Scientist: The starting design is a nanobody against a eukaryotic tRNA-binding domain-containing protein.

Target: MDIRVGRIVSCEKHPDADALYVEHIDVGEAEGPRTIVSGLVKYVPLEEMQNRAVVIIANLKPRNMRGIKSNGMVLCASNEEHTAVEPLTPPEGAAVGERVWFGEASEQGEPAKPNQVDKKKMFEEVQPLLRTDGARVAGFNGQQMMTSAGPVTVASLAEARIS

Starting nanobody: QVQLQESGGGLVQPGGSLRLSCAASGDVFSILEMGWYRQSPGKQRELVATITKGGITRHVYSVKGRFTISRENAKNAWYLQMNSLKPEDTGVYYCHALDLQLLESWGQGTQVTVSS

Here is the predicted structure of the unmutated complex.
Amino acid sequence: MDIRVGRIVSCEKHPDADALYVEHIDVGEAEGPRTIVSGLVKYVPLEEMQNRAVVIIANLKPRNMRGIKSNGMVLCASNEEHTAVEPLTPPEGAAVGERVWFGEASEQGEPAKPNQVDKKKMFEEVQPLLRTDGARVAGFNGQQMMTSAGPVTVASLAEARIS
Amino acid sequence: QVQLQESGGGLVQPGGSLRLSCAASGDVFSILEMGWYRQSPGKQRELVATITKGGITRHVYSVKGRFTISRENAKNAWYLQMNSLKPEDTGVYYCHALDLQLLESWGQGTQVTVSS
Repeated sequence: MDIRVGRIVSCEKHPDADALYVEHIDVGEAEGPRTIVSGLVKYVPLEEMQNRAVVIIANLKPRNMRGIKSNGMVLCASNEEHTAVEPLTPPEGAAVGERVWFGEASEQGEPAKPNQVDKKKMFEEVQPLLRTDGARVAGFNGQQMMTSAGPVTVASLAEARIS
Repeated sequence: QVQLQESGGGLVQPGGSLRLSCAASGDVFSILEMGWYRQSPGKQRELVATITKGGITRHVYSVKGRFTISRENAKNAWYLQMNSLKPEDTGVYYCHALDLQLLESWGQGTQVTVSS
């Protein structure tokens, strides 16, 4: 999977879907921000979405969401009843567009390559292992999700699913 | 994954009523929005009504005042009450769910036929 630090440069409610935001997210690409749709209206106020640092999956098949094409997924932690959903937060200093890794930097002899991932199917196999730990650090199979500026975290949801 | 099963379709006369039901199973806590779509003969599938997890409803203009979407959280079900049915309401009605990952789930459809 291609997982990157991004920044929401603008966000608005989807005009035809009351549960959805439409975000334009800078992921370091020359073409400019991506359009990504997310189901966060109930969980994150619109004003808190603006200029927010996020973590995205950049290599998913685009999906048409009520007439708007979504070109990725904003990763969030959620509790089992889905009463709380929190976007993953890169640490201050993480560069827009940088790819995240899991575990120690010295263990990255060959990071997961985007072309080794059957985009949709590989996410479905990986997702059960994506969780926050007891210290609210995002991780995969017990290994921390890292940026050049440190680990990716969430505001409150420890030991929670990430999706 | 969420699995959806519709029921309640049938043949009715103009002016009649039907109530469609959709039962959901699987990862039902992940559902953000529930809805109904329909496909009339010779036309594309179109939205009829939606209800969010928080209870916000939306109905398309052609059914406003005649159809009402509702949900029953304890049964993981939602309904479409269809009153004052017209021949143009004829079609296959599909229930629809949208989850937190924005995956869409569809039922197999139930036929509604409005004719004299």

How does it sit?

Colleague: With each chain numbered sequentially, not by an antibody scheme, the binder's CDR1 pairs Asp27 with target Arg161 and Glu33 with target Arg66, which framework Tyr37 also hydrogen-bonds. CDR2 gathers Thr52, Ile56 and Arg58 around target Asp18. CDR3 lays Leu98, Leu100 and Leu102 on a largely hydrophobic surface that includes target Leu20, Val37, Met65 and Val85. All structures and outcomes here are computed, and none is confirmed by experiment.

Scientist: With that as the template, our best design so far, what do p.Glu33Trp and p.Leu102Glu do?

Colleague: Predicted affinity falls, and the mutant has no reliable pose. It gives up the salt bridge to target Arg66 and puts a charge where leucine meets target Val37 and Met65. Either could be costly.

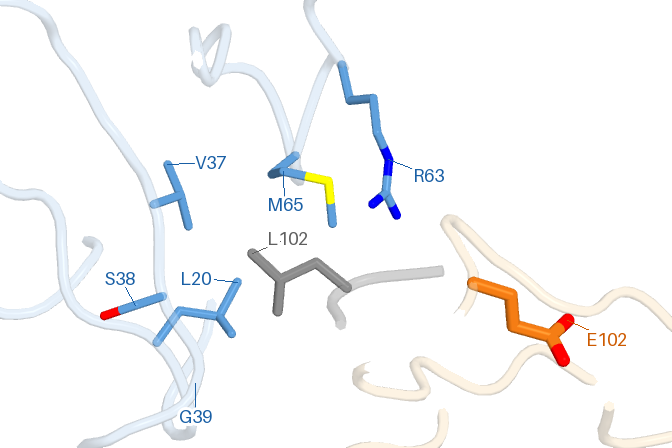
Binder p.Leu102Glu overlaid on the template's pose, with the old side chain gray, the new one orange, and target residues including Val37 and Met65 blue. The close-ups each come from a single predicted structure, whose polar contacts are dashed; the text follows the consensus of the predictions, so the two can differ.

Scientist: What about p.Arg58Lys with p.Gln101Ser in CDR3?

Colleague: The pair comes out behind in the prediction, with its placement uncertain. Binder Arg58 hydrogen-bonds the target's Pro15 backbone, rests on its Asp16 and salt-bridges its Asp18, a network lysine may not span. Serine may also fall short of target Ser163, which glutamine touches.

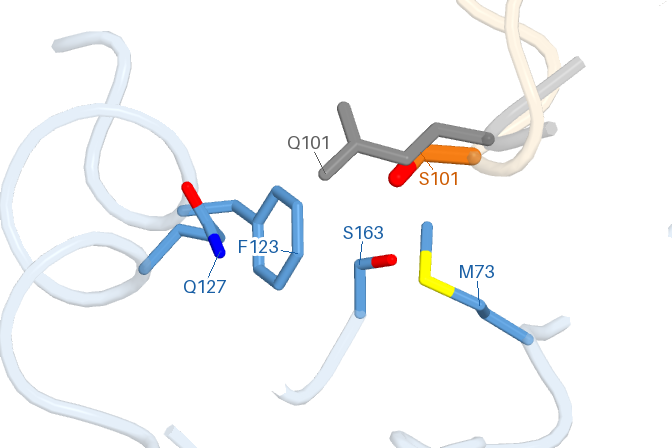
Binder p.Gln101Ser with target Met73, Phe123, Gln127 and Ser163.

Scientist: And p.Arg58Lys with CDR3's p.Leu103Glu?

Colleague: Predicted affinity falls again, without a dependable pose. Binder Leu103 only grazes target Arg63 and Lys120. The recurring lysine is a suspect, but it is never tried alone.

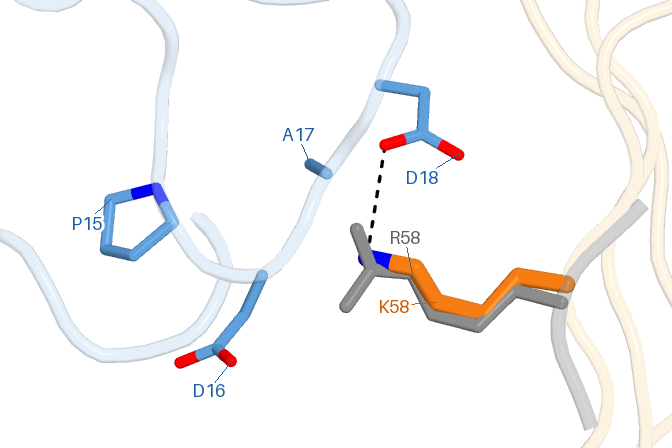
Binder p.Arg58Lys with target Pro15 through Asp18.

Scientist: How does p.Phe29Ser in CDR1 fare?

Colleague: It comes out behind in the prediction and cannot be placed with confidence. The phenylalanine ring lies against target Glu81, and small, polar serine probably cannot supply that surface.

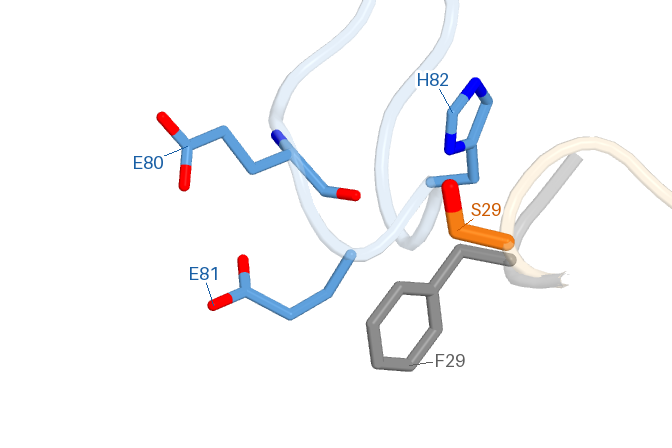
Binder p.Phe29Ser overlaid on the template's pose, with target Glu80, Glu81 and His82.

Scientist: And p.Leu32Tyr, in the same loop?

Colleague: Predicted affinity falls, and the pose is unresolved. Leucine fits against target Gly39 and Tyr43, where an aromatic ring may be too bulky.

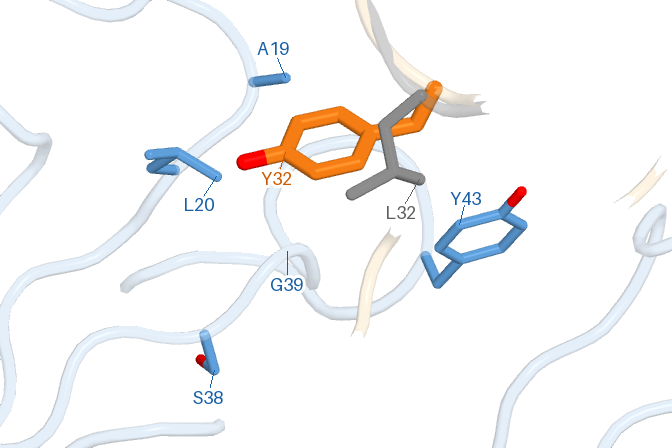
Binder p.Leu32Tyr overlaid on the template's pose, with target Ala19, Gly39 and Tyr43.

Scientist: What does p.Leu103Arg do?

Colleague: Predicted affinity rises sharply, and this mutant becomes the template. Leucine only brushes target Arg63 and Lys120, and arginine only brushes Arg63, so these contacts don't explain the gain. A polar side chain may simply suit the interface's edge better.

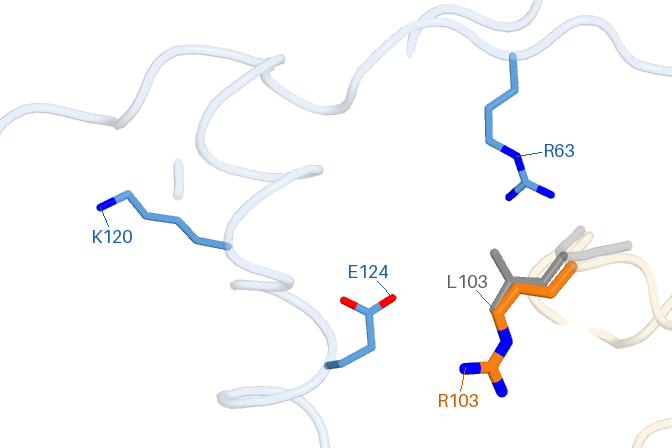
Binder p.Leu103Arg with target Arg63, Lys120 and Glu124.

Scientist: With Arg103 carried forward, what about p.Glu33Asn and p.Arg58Trp?

Colleague: They come out far behind in the prediction, with no trustworthy pose. Neutral replacements cannot keep the salt bridges to target Arg66 and Asp18, although the two losses can't be weighed separately.

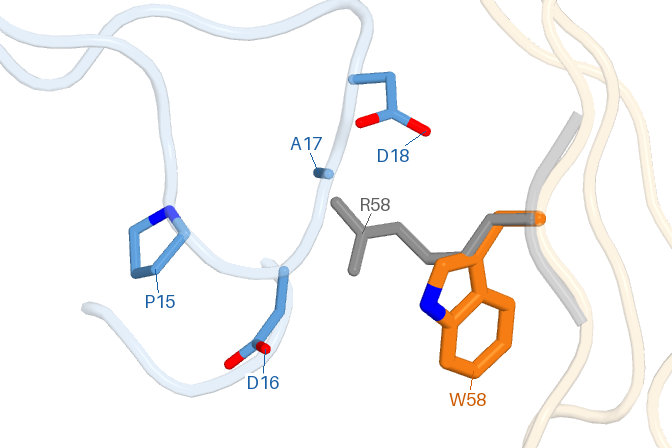
Binder p.Arg58Trp overlaid on the template's pose, with target Pro15 through Asp18.

Scientist: And p.His96Arg, at the base of CDR3?

Colleague: Predicted affinity falls steeply, and no clear pose emerges. Histidine sits just within reach of target Arg66, so arginine may bring charge repulsion or crowding.

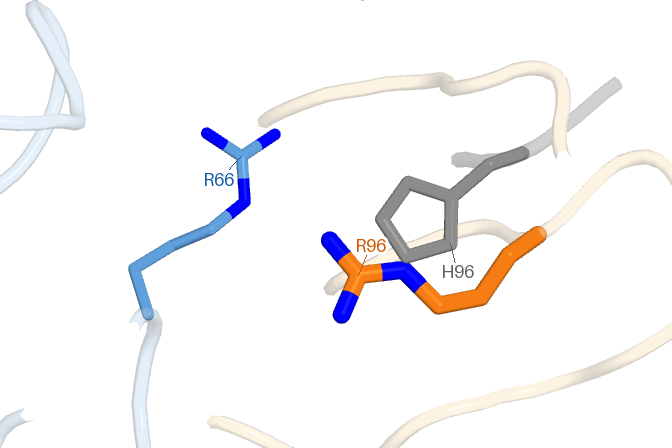
Binder p.His96Arg with target Arg66.

Scientist: What happens with p.Leu32Val plus p.Leu102Tyr?

Colleague: The prediction puts it far behind and leaves its position uncertain. Valine has less reach toward target Gly39 and Tyr43, while tyrosine may overfill the space binder Leu102 occupies against target Val37, Ser38 and Met65.

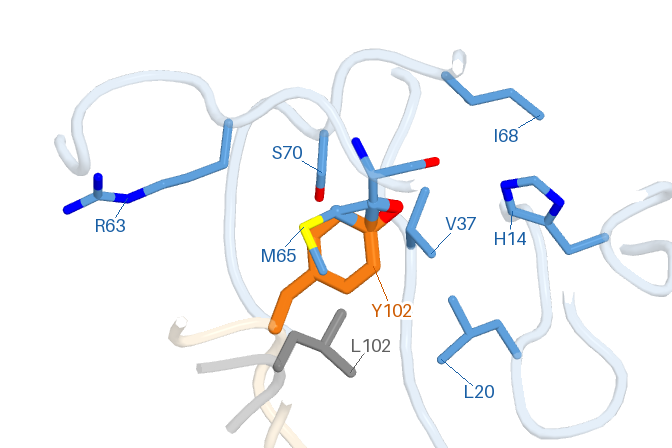
Binder p.Leu102Tyr with target residues including Leu20, Val37, Arg63 and Met65.

Scientist: How about p.Lys53His in CDR2?

Colleague: Predicted affinity falls. Lysine lies along target Lys42 and hydrogen-bonds the target's Tyr43 and His82 backbone. Histidine, probably too short, keeps only a faint touch on Lys42. Binder Leu100 gains contact with target Tyr43, apparently without compensating.

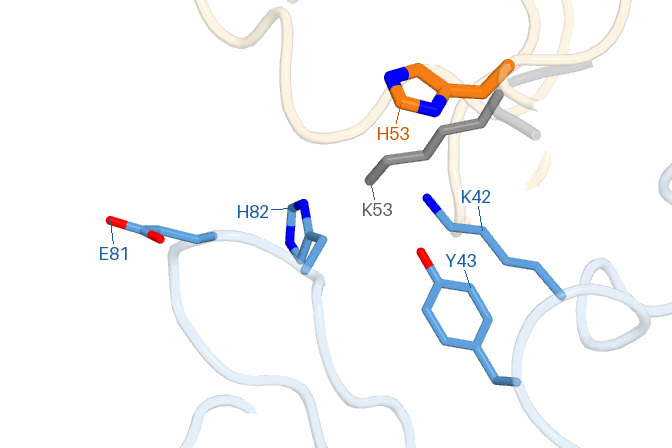
Binder p.Lys53His with target Lys42, Tyr43, Glu81 and His82.

Scientist: And p.Lys53Leu with p.Leu102Val?

Colleague: That mutant comes out far behind in the prediction. Binder Leu53 still meets target Lys42 but loses lysine's hydrogen bonds. Binder Val102 keeps the backbone bond to target Arg63 while trading target Val37 for Leu20, and binder Leu98 leaves target Met65. These changes seem to outweigh new backbone bonds from binder Phe29 and Ser30 to target His82, and binder Leu100 reaching target Tyr43.

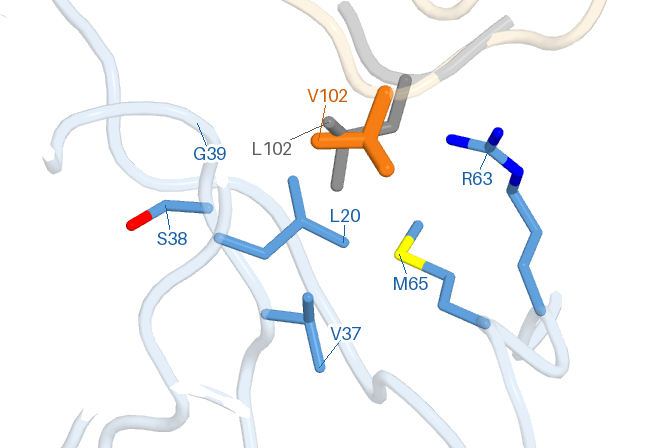
Binder p.Leu102Val with target residues including Leu20, Val37, Ser38 and Met65.

Scientist: What of p.Lys53Trp with p.Ile56Tyr, both in CDR2?

Colleague: Predicted affinity falls. Tryptophan rests on target Val41 and Lys42 without lysine's hydrogen bonds, and tyrosine scarcely meets target Asp18, which isoleucine lies against. Binder Phe29 and Thr52 also lose target Glu81 and Ala19, respectively, suggesting that the added bulk shifts the fit.

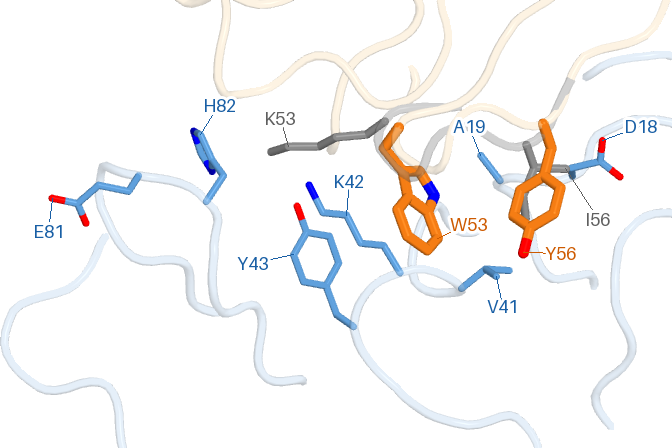
Binder p.Lys53Trp and p.Ile56Tyr with target residues including Asp18, Val41 and Lys42.

Scientist: What of p.Ser30Arg with p.Leu32Ile, both in CDR1?

Colleague: They come out ahead in the prediction, and both join the template. Arginine keeps serine's contact with target His82, while isoleucine stays on target Gly39 and exchanges target Tyr43 for Ala19. Binder Leu100 shifts its contact from target His82 to Tyr43, and binder Gln101 gains a hydrogen bond to target Ser163. The packing may be better shared between loops, but neither substitution can take sole credit.

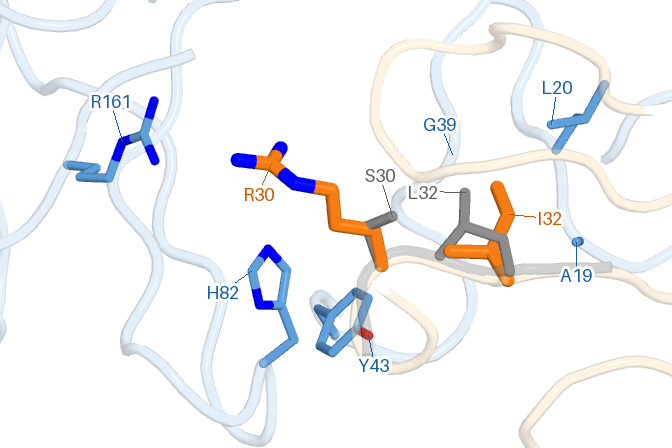
Binder p.Ser30Arg and p.Leu32Ile with target residues including Ala19, Gly39, Tyr43 and His82.

Scientist: From there, how do p.Arg58His and p.Gln101Leu fare?

Colleague: Predicted affinity falls a long way, and the pose is unreliable. Histidine probably lacks the reach and charge to pair with target Asp18, and leucine's side chain cannot hydrogen-bond target Ser163.

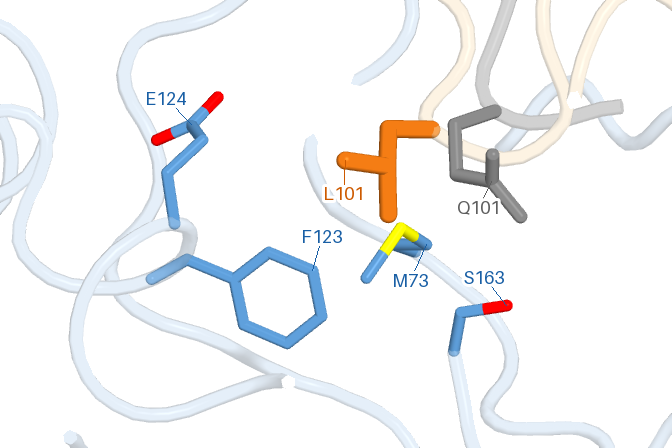
Binder p.Gln101Leu with target Met73, Phe123, Glu124 and Ser163.

Scientist: And p.Phe29Thr with p.Lys53Tyr?

Colleague: This one comes out behind in the prediction. Threonine touches and hydrogen-bonds target His82, replacing phenylalanine's contact with target Glu81. Tyrosine stays against target Lys42 but lacks lysine's hydrogen bonds, a plausible cost shared by every replacement there.

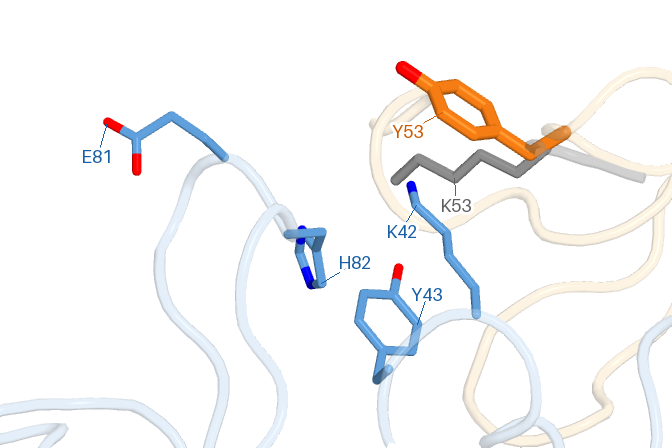
Binder p.Lys53Tyr with target Lys42, Tyr43, Glu81 and His82.

Scientist: What about p.Arg30Tyr and p.Ile56Phe?

Colleague: Predicted affinity falls sharply. Tyrosine keeps target His82 and adds a hydrogen bond to target Arg161, but phenylalanine loses target Asp18 and finds no lasting partner. That loss may matter, though the pair doesn't isolate it.

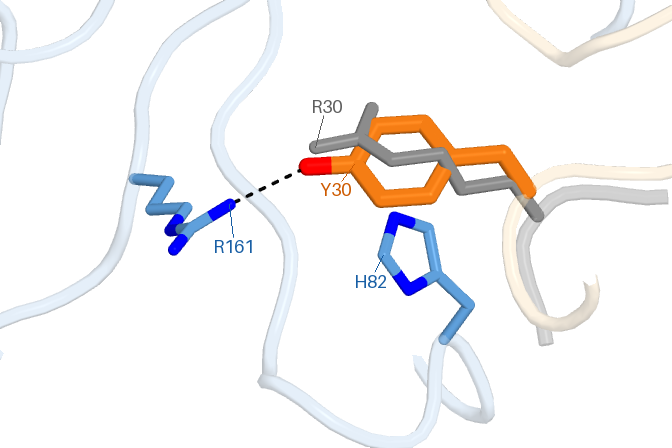
Binder p.Arg30Tyr with target His82 and Arg161.

Scientist: And p.Arg58Tyr alone?

Colleague: It comes out far behind in the prediction, with no settled pose. This isolates binder Arg58, suggesting that its charged, hydrogen-bonding tip matters at target Pro15, Asp16 and Asp18.

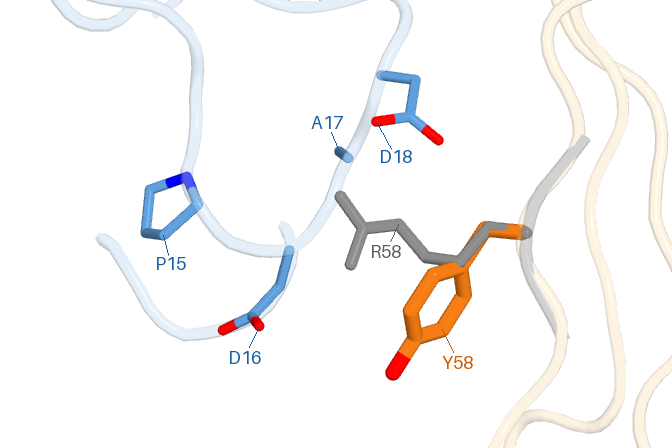
Binder p.Arg58Tyr overlaid on the template's pose, with target Pro15 through Asp18.

Scientist: What does the neighbouring p.Thr57His do?

Colleague: Predicted affinity falls. Threonine and histidine both only skim target Asp18, so the contacts offer no explanation.

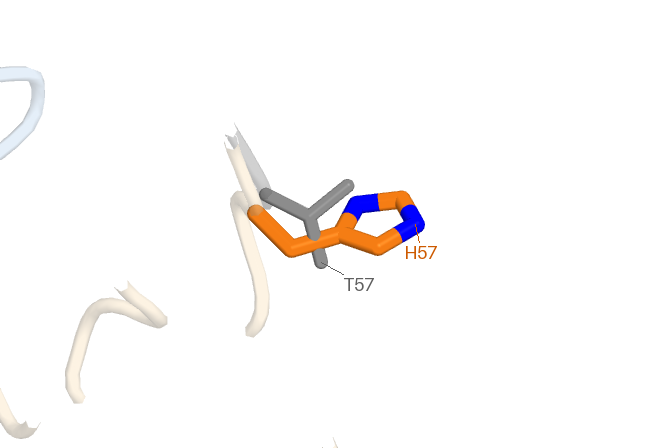
Binder p.Thr57His, with no target residue close enough to be drawn.

Scientist: Which design is best overall?

Colleague: The one carrying p.Ser30Arg, p.Leu32Ile and p.Leu103Arg. It comes out far ahead of the start in the prediction, with a confidently modelled interface.

Final nanobody: QVQLQESGGGLVQPGGSLRLSCAASGDVFRIIEMGWYRQSPGKQRELVATITKGGITRHVYSVKGRFTISRENAKNAWYLQMNSLKPEDTGVYYCHALDLQLRESWGQGTQVTVSS

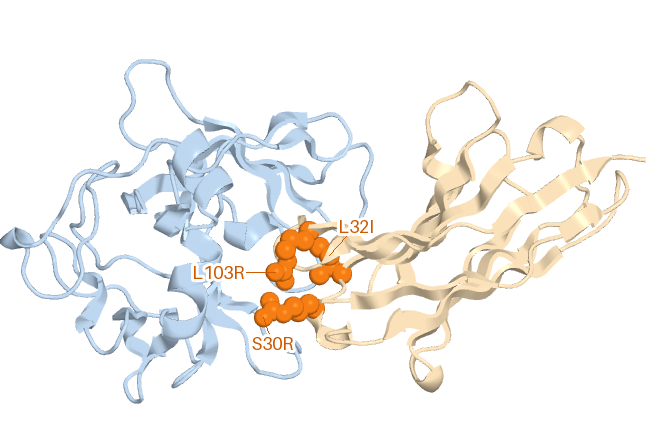
The whole final complex, target pale blue and binder pale orange, with side chains that differ from the start as orange spheres.

Scientist: So what does this target want from a binder?

Colleague: The predictions favor long, positively charged hydrogen-bond donors in CDR2: Arg58 at the target's acidic Asp16 and Asp18 loop, and Lys53 reaching target Tyr43 and His82. In CDR1 they favor aromatic Phe29 against target Glu81 and an aliphatic residue at 32 against target Gly39, best seen as Ile32 alongside Arg30. Binder Arg103 brings the largest predicted gain despite scant contact.

Other preferences rest on paired substitutions and are less certain: acidic Glu33 for target Arg66, aliphatic Ile56 against target Asp18, polar Gln101 for target Ser163, and hydrophobic Leu102 on target Val37 and Met65. The predictions argue against aromatic rings at binder positions 32, 53, 56 and 58, against arginine at 96, and against assuming that a residue with little contact, such as binder Thr57, is free to change.